# Reading the interface between a minibinder and a bacterial lysozyme

The target, a lysozyme from Gammaproteobacteria: MFNEIEFKRKLDAEGIAFIKKHEGFSTTAYKDSAGIYTIGYGSIQIFGRAVRHDDVITEHQAINQMIIDLETFEHAVNEYVYVYLTQKQYTALVSFTYNVGSHAFKTSTLLKKLNQSDYQAAADELLKWVNAGGERIQGLVNRRNDERALFLEDIKE

The starting minibinder, 85 residues long: MALAARRPGYERVEVDGLPVFVEKGLFSPVPADDPDFAEKNLEAFLDDVPSLYTGDDAPPVPRDSPAFRRIARALRRLLRRLRRR

This is the structural model for those sequences.
Amino acid sequence: MFNEIEFKRKLDAEGIAFIKKHEGFSTTAYKDSAGIYTIGYGSIQIFGRAVRHDDVITEHQAINQMIIDLETFEHAVNEYVYVYLTQKQYTALVSFTYNVGSHAFKTSTLLKKLNQSDYQAAADELLKWVNAGGERIQGLVNRRNDERALFLEDIKE
Amino acid sequence: MALAARRPGYERVEVDGLPVFVEKGLFSPVPADDPDFAEKNLEAFLDDVPSLYTGDDAPPVPRDSPAFRRIARALRRLLRRLRRR
């Protein structure tokens, strides 16, 4: 815990809903592209353990696990962003970091521009993160546009 | 699936028949205007971690070990295979 007591930034219910809409959903376990058993909204753990081939869950259990999974990415945004964030900006960044990973976020030009208080430039950096396997992926384009729109919602484009 | 499966934000990849646990998003997505980002991201990850994890019960592989260097080379080869023109 910190030397002084303060509340960290935290996703709210609207933030969870925003991130959830960009994830696929399954009540039963399946293998992802890496051969890892996955369930719910992309979780590789359920019930405090690794997902098993015969696991079945409810959506409520899936959401609860997704909230737990998101803690690592909340930590990354909280640790690396030194400037003020609205709740919507926080949600957009956690959604982005969940998708691209904490280390990619830490080293991104997005974070550099954001910590210089250049919020518009940071928002525009989101649109660049659309390639996988050497190809532009439409699903990533759609997600980046949604994240940018949320980040800028209270600011003119 | 054990130790690494209990660490949110990590995923398992297979390199040269060996499971290796790496940070989610290590190889993709990447920014469209930086074709070398994944290589830089991989090197930064390898520089930052004290150890690599290769299995449920296997001990951590320390960064300063020959085994770490072998796994790092395998991860670099995997990345080159994943990149397309």
């Amino acid at each position: 815990m910190f030397n002084e007591i303060e509340f960290k930034r935290k996703l709210d219910a609207e933030g969870i809903a925003f991130i959830k809409k960009h994830e696929g959903f399954s009540t039963t376990a399946y293998k992802d592209s890496a051969g890892i058993y996955t369930i719910g909204y992309g979780s590789i753990q359920i019930f405090g353990r690794a997902v098993r081939h015969d696991d079945v869950i409810t959506e409520h259990q899936a959401i609860n696990q997704m909230i737990i999974d998101l803690e690592t990415f909340e930590h990354a945004v909280n640790e690396y962003v030194y400037v003020y964030l609205t709740q919507k900006q926080y949600t957009a960044l956690v959604s982005f970091t969940y998708n691209v990973g904490s280390h990619a976020f830490k080293t991104s030009t997005l974070l550099k521009k954001l910590n210089q208080s250049d919020y518009q430039a940071a928002a525009d950096e989101l649109l660049k993160w659309v390639n996988a396997g050497g190809e532009r992926i439409q699903g990533l384009v759609n997600r980046r546009n949604d994240e940018r729109a949320l980040f800028l919602e209270d600011i003119k484009e | 699936m054990a130790l690494a499966a209990r660490r949110p934000g990590y995923e398992r990849v297979e390199v040269d028949g060996l499971p290796v646990f790496v940070e989610k998003g290590l190889f993709s997505p990447v920014p469209a205007d930086d074709p070398d980002f994944a290589e830089k991201n991989l090197e930064a990850f390898l520089d930052d971690v004290p150890s690599l994890y290769t299995g449920d019960d296997a001990p951590p592989v320390p960064r300063d070990s020959p085994a770490f260097r072998r796994i790092a080379r395998a991860l670099r080869r995997l990345l080159r295979r994943l990149r397309r023109r």

The site had three main parts. The binder's opening loop and first strand lay near target Ile36, Ile44 and Gln45. Its second strand and first helix met the target helix running through His103, Ala104 and Lys106. Between that strand and helix, a long binder loop crossed target Val100 and followed the stretch from Lys128 to Ala132.

Each variant carried one or two swaps in the parent sequence, meaning the best design up to that point. All structures and binding effects were computed, and none was measured.

## The central helix and its flanks

The first variant, E23G, removed a strand glutamate that lay against target Ser102 and His103 and hydrogen-bonded to their backbone. It ranked worse and was dropped. Gly23 only grazed His103, so the glutamate's carboxylate had probably helped anchor the binder at the start of this helix.

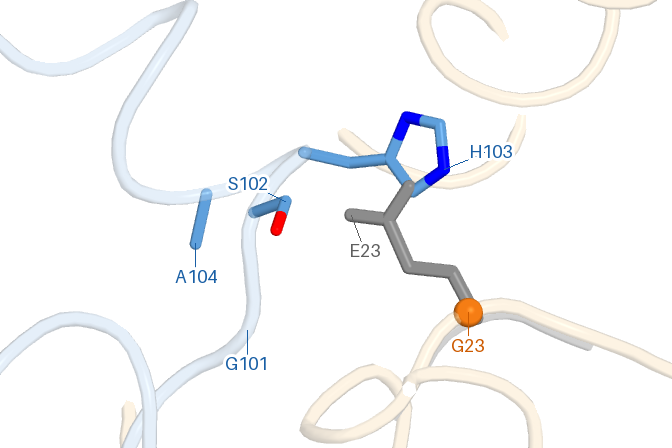
E23G beside target Ser102 and His103, with the old side chain gray, the new one orange and target residues blue. Throughout, dashed lines are the polar contacts of just the one model drawn; the text counts only contacts that most of the models share.

Next, A5V changed a loop alanine whose backbone bonded to target Gln45, while P31K replaced a proline resting on target Lys128 and Trp129. The calculation strongly disfavored the pair. The binder could no longer be placed reliably, leaving no contacts to interpret. Losing proline may have loosened the long loop, but neither swap was tested alone.

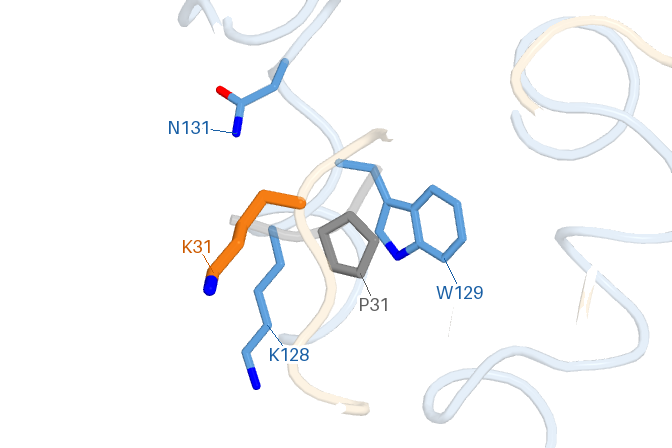
P31K with target Lys128, Trp129 and Asn131.

F21W and F45W enlarged two aromatic residues: Phe21, in the second strand, had no lasting target contact, and Phe45, in the first helix, just brushed target His103. This variant was superior by the score, and both swaps entered the parent sequence. Trp21 now reached target Ile44, Trp45 lay against His103, and binder Asn41 gained a hydrogen bond to that histidine. The larger indole rings plausibly bridged gaps that phenylalanine left open, though their separate contributions remained unknown.

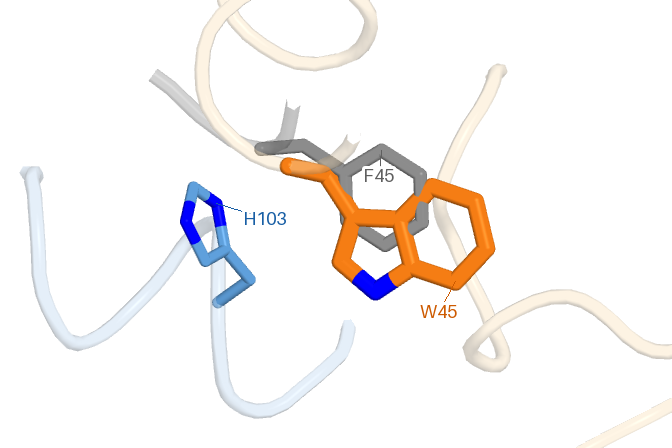
F45W beside target His103.

P29N replaced a loop proline nestled against target Val100 and Leu140, and A44I enlarged a helix alanine at the fringe of target His103. Together they were predicted to diminish binding sharply. Asn29 kept Val100 and bonded to the backbone of target Asn99, but lost Leu140, and neighboring loop contacts fell away. Ile44 met target Thr107. A polar amide may have suited the hydrophobic patch poorly, or the branched isoleucine may have crowded the helices.

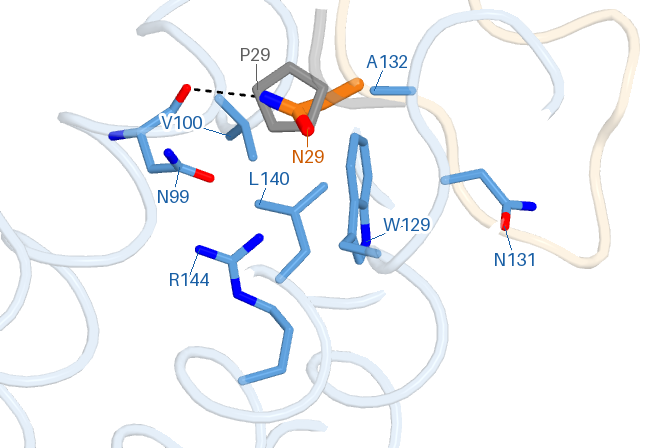
P29N among target Asn99, Val100 and Leu140.

## The strand edge and outlying contacts

E11R reversed the charge of a first-strand residue that had no persistent contact with the target. The variant ranked better and became the parent sequence. Arg11 lay along target Ile36 and Ile44 and hydrogen-bonded to the backbone of Gly42. Arginine likely fitted because its long hydrocarbon stem could cover the isoleucines while its guanidinium tip reached a polar partner.

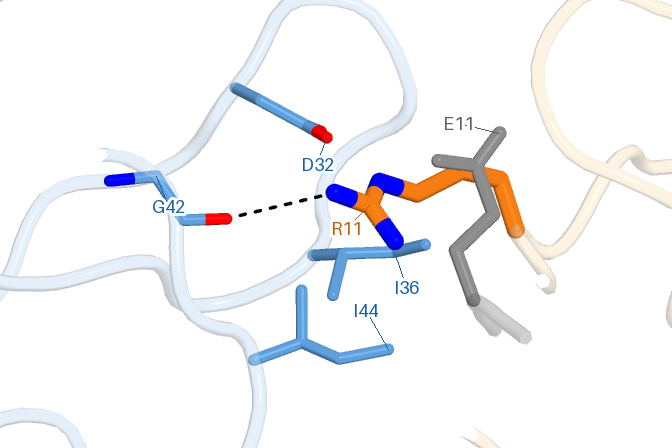
E11R with target Asp32, Ile36, Gly42 and Ile44.

R11D then replaced that arginine, alongside D48N, which neutralized a helix aspartate that hydrogen-bonded to target His103 and formed a salt bridge with Lys106. The result was far inferior by the score. Asp11 scarcely reached target Ile36, and Asn48 only skimmed His103. Losing both reach at position 11 and charge at position 48 offered a reasonable explanation.

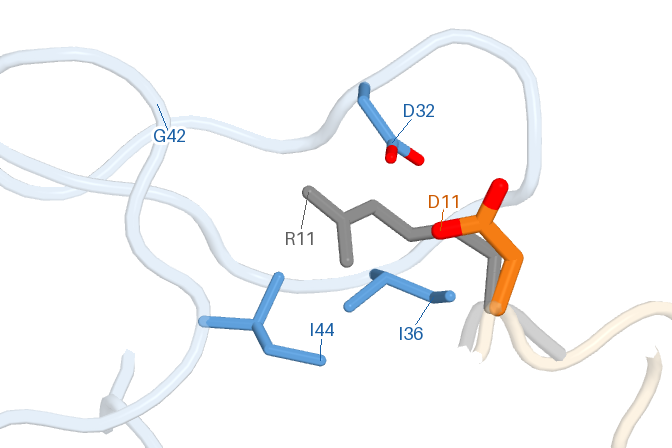
R11D with target Asp32, Ile36, Gly42 and Ile44.

W21L shrank the tryptophan touching target Ile44, while D33W replaced a loop aspartate salt-bridged to target Lys128. This variant ranked far worse. No dependable binding arrangement emerged, so contacts could not explain the drop. In principle, leucine offered less surface for packing, and tryptophan could not balance the lysine's charge.

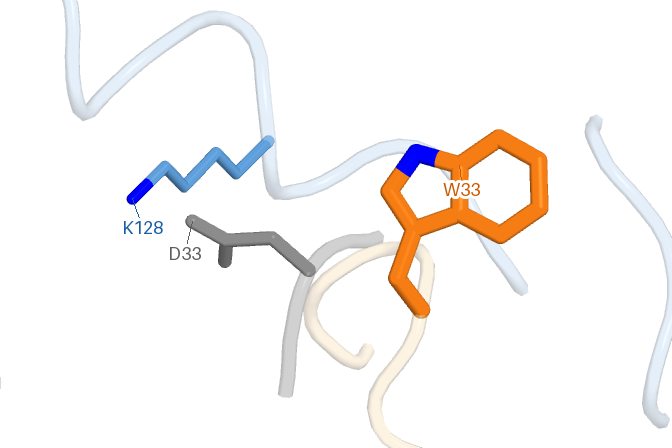
D33W beside target Lys128.

Another variant combined R6Y with P31V. Binder Arg6, in the opening loop, had spanned target Ile44, Gln45 and Ala50, and Pro31 had sat against target Lys128 and Trp129. The calculation heavily disfavored the combination. The binder shifted, with Tyr6 retaining only Gln45 and Val31 moving to target Asn131. Both variants lacking Pro31 had now fared badly, suggesting that its rigid ring organized the loop, although each carried a second swap.

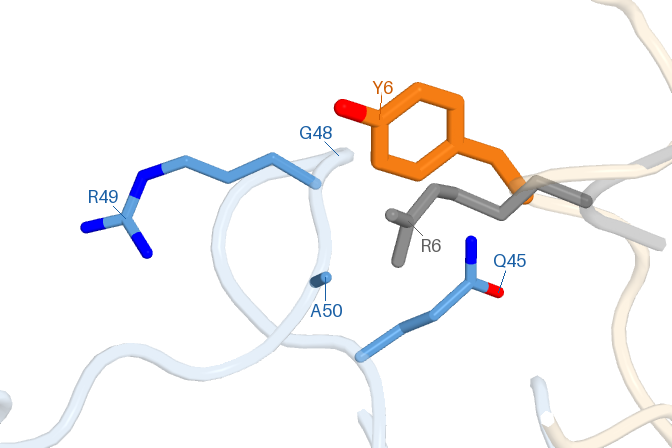
R6Y near target Gln45, Arg49 and Ala50, with the old binder overlaid on the new pose.

R11K kept the positive charge facing target Ile36, Gly42 and Ile44, while N41D put an acid in place of a helix amide bonded to target His103 and Thr107. The pair was predicted to diminish binding. Lys11 made no stable contact, and Asp41 touched His103 without either hydrogen bond. Charge alone thus seemed insufficient at position 11, where arginine's broad tip may have mattered. Aspartate's inability to donate side-chain hydrogen bonds could also have contributed.

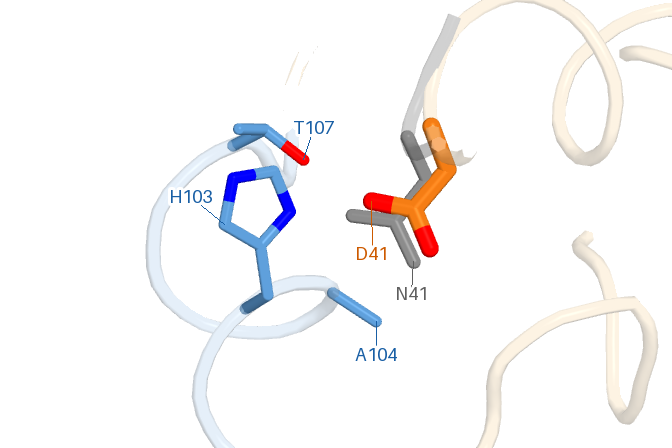
N41D with target His103, Ala104 and Thr107.

## The long loop and the surface around target Val100 and Trp129

G25A added a single methyl group to a loop glycine in glancing contact with target Val100 and Ala104. It ranked far worse than the parent sequence. Ala25 pressed against Val100, but binder Arg11 lost its bond to target Gly42, and Trp21 left target Ile44. Such distant losses suggested that the loop needed glycine's small size or its unusual backbone angles.

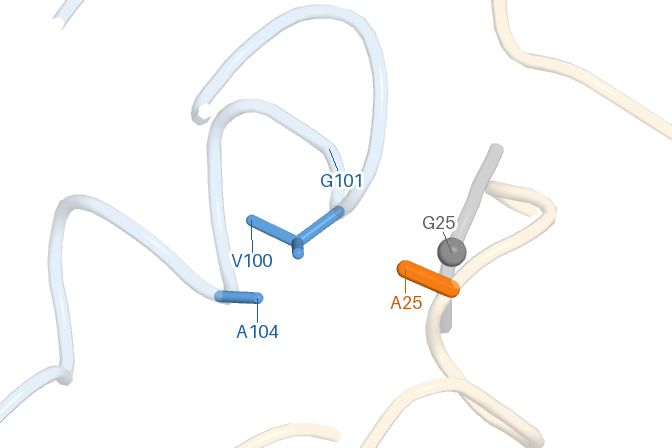
G25A with target Val100, Gly101 and Ala104.

F37E placed a carboxylate in the first helix, where phenylalanine had lain among target Ala104, Thr107 and Trp129. The swap was predicted to diminish binding greatly. Glu37 retained only Trp129, and binder Asp48 lost its salt bridge to target Lys106. This largely nonpolar niche probably preferred a ring to a charge that was costly to strip of water.

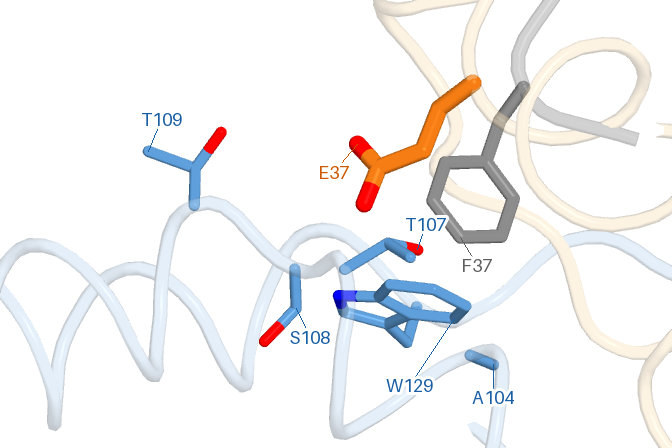
F37E with target Ala104, Thr107 and Trp129.

G25P returned to the glycine near target Val100 and Ala104, paired with A44V at the alanine that lightly touched target His103 and Thr107. By the score, this variant was much inferior. Pro25 met target Val100 and Gly101, and Val44 hardly reached Thr107, while the binder shifted and shed contacts around target Ile44. The result again fitted a need for glycine at position 25, though a branched residue at 44 could have shared the blame.

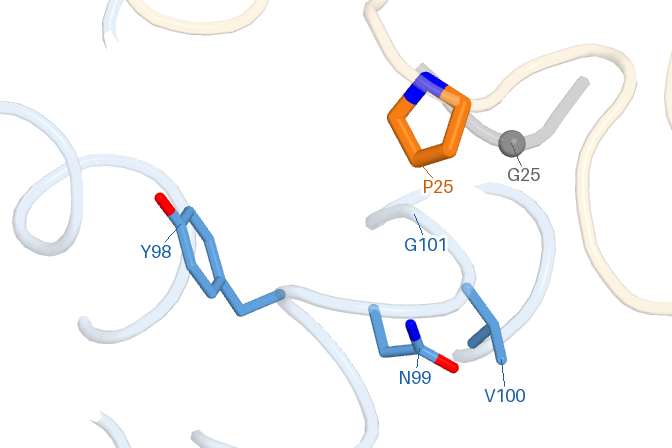
G25P with target Asn99, Val100 and Gly101.

P29M changed the proline on target Val100 and Leu140, and A32E changed a loop alanine whose backbone paired with that of target Lys128. The calculation favored this variant, and both swaps were carried forward. Met29 settled against target Val100 and Ala132. Glu32 preserved the backbone bond, leaned on target Val130 and formed a salt bridge with Arg136. Elsewhere, binder Ser28 paired its backbone with target Gly133, and binder Arg11 formed a salt bridge with target Asp32. Keeping position 29 nonpolar while adding a complementary charge likely helped, but the effects could not be separated.

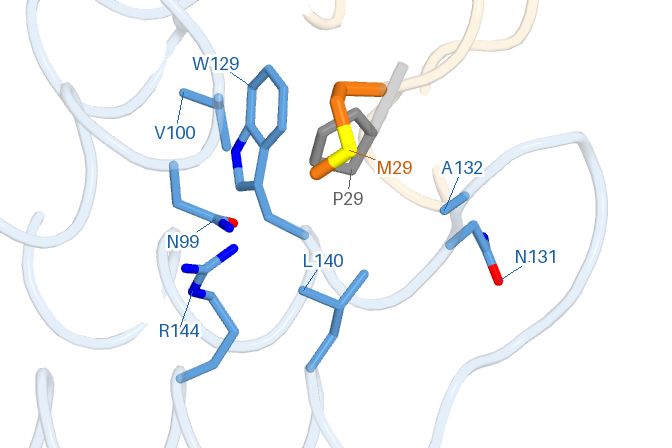
P29M among target Val100, Ala132 and Leu140.

## The helix face opposite target His103

N41Q lengthened an asparagine that, in the new parent sequence, touched target His103 and Ala104 and bonded to the latter's backbone. The variant ranked worse. Gln41 kept the Ala104 interactions but lost His103, suggesting that the shorter amide fitted this space more closely.

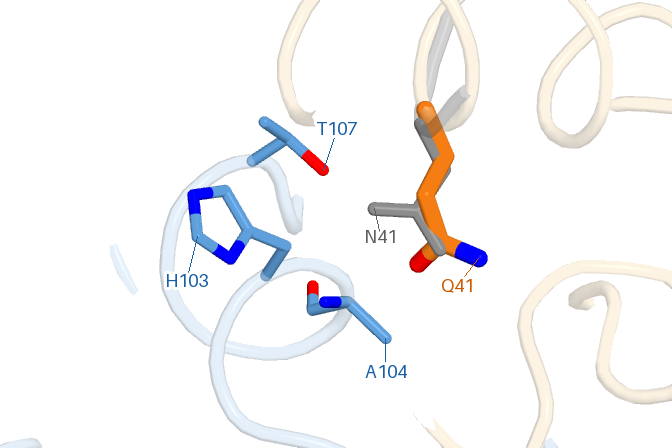
N41Q with target His103, Ala104 and Thr107.

D48T exchanged the aspartate engaging target His103 and Lys106 for a neutral, branched residue. It was disfavored by the calculation. Thr48 still hydrogen-bonded to His103, but lost both the packing against it and the salt bridge to Lys106. Consistent with the earlier variant containing D48N, negative charge appeared useful here.

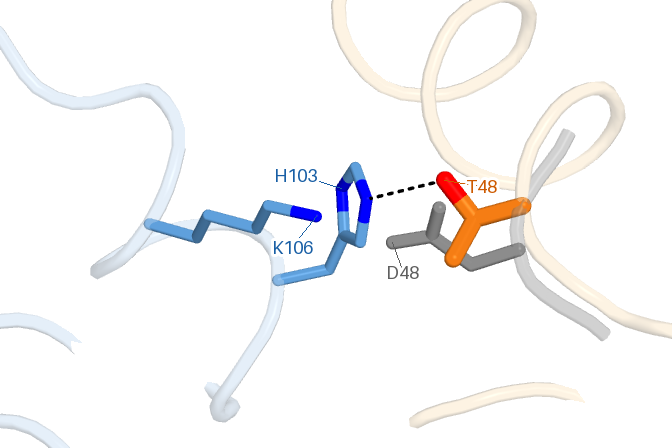
D48T with target His103 and Lys106.

## The interface as a whole

The best design carried E11R, F21W, P29M, A32E and F45W. It ranked far better than the start, and its interface was predicted with confidence.

Its sequence: MALAARRPGYRRVEVDGLPVWVEKGLFSMVPEDDPDFAEKNLEAWLDDVPSLYTGDDAPPVPRDSPAFRRIARALRRLLRRLRRR

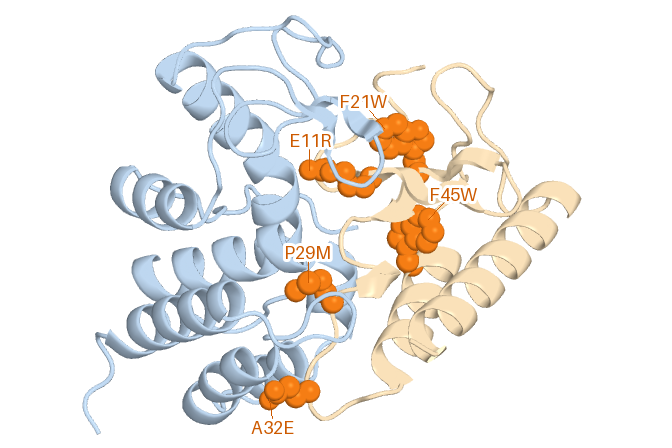
The final complex, with the target pale blue, the binder pale orange and side chains differing from the start as orange spheres.

On the binder's strands, the predictions favored long side chains: Arg11 reaching target Asp32, and Trp21 covering target Ile36 and Ile44. Around target His103, they favored an acid at binder position 23, a short amide at 41 and an acid at 48 within reach of target Lys106. Aromatic rings completed this face, with Phe37 against target Trp129 and Trp45, introduced together with Trp21, against His103.

In the long loop, the favored pattern was glycine at 25, a nonpolar residue at 29, proline at 31, and acids at 32 and 33 facing target Arg136 and Lys128. Apart from the glycine, these loop preferences rested on paired swaps.

The predictions argued most directly against enlarging binder Gly25, putting an acid in place of Phe37, lengthening Asn41, or removing the carboxylates at 23 and 48. More tentatively, they also argued against branched residues at 44 and against replacing Arg6 or Arg11.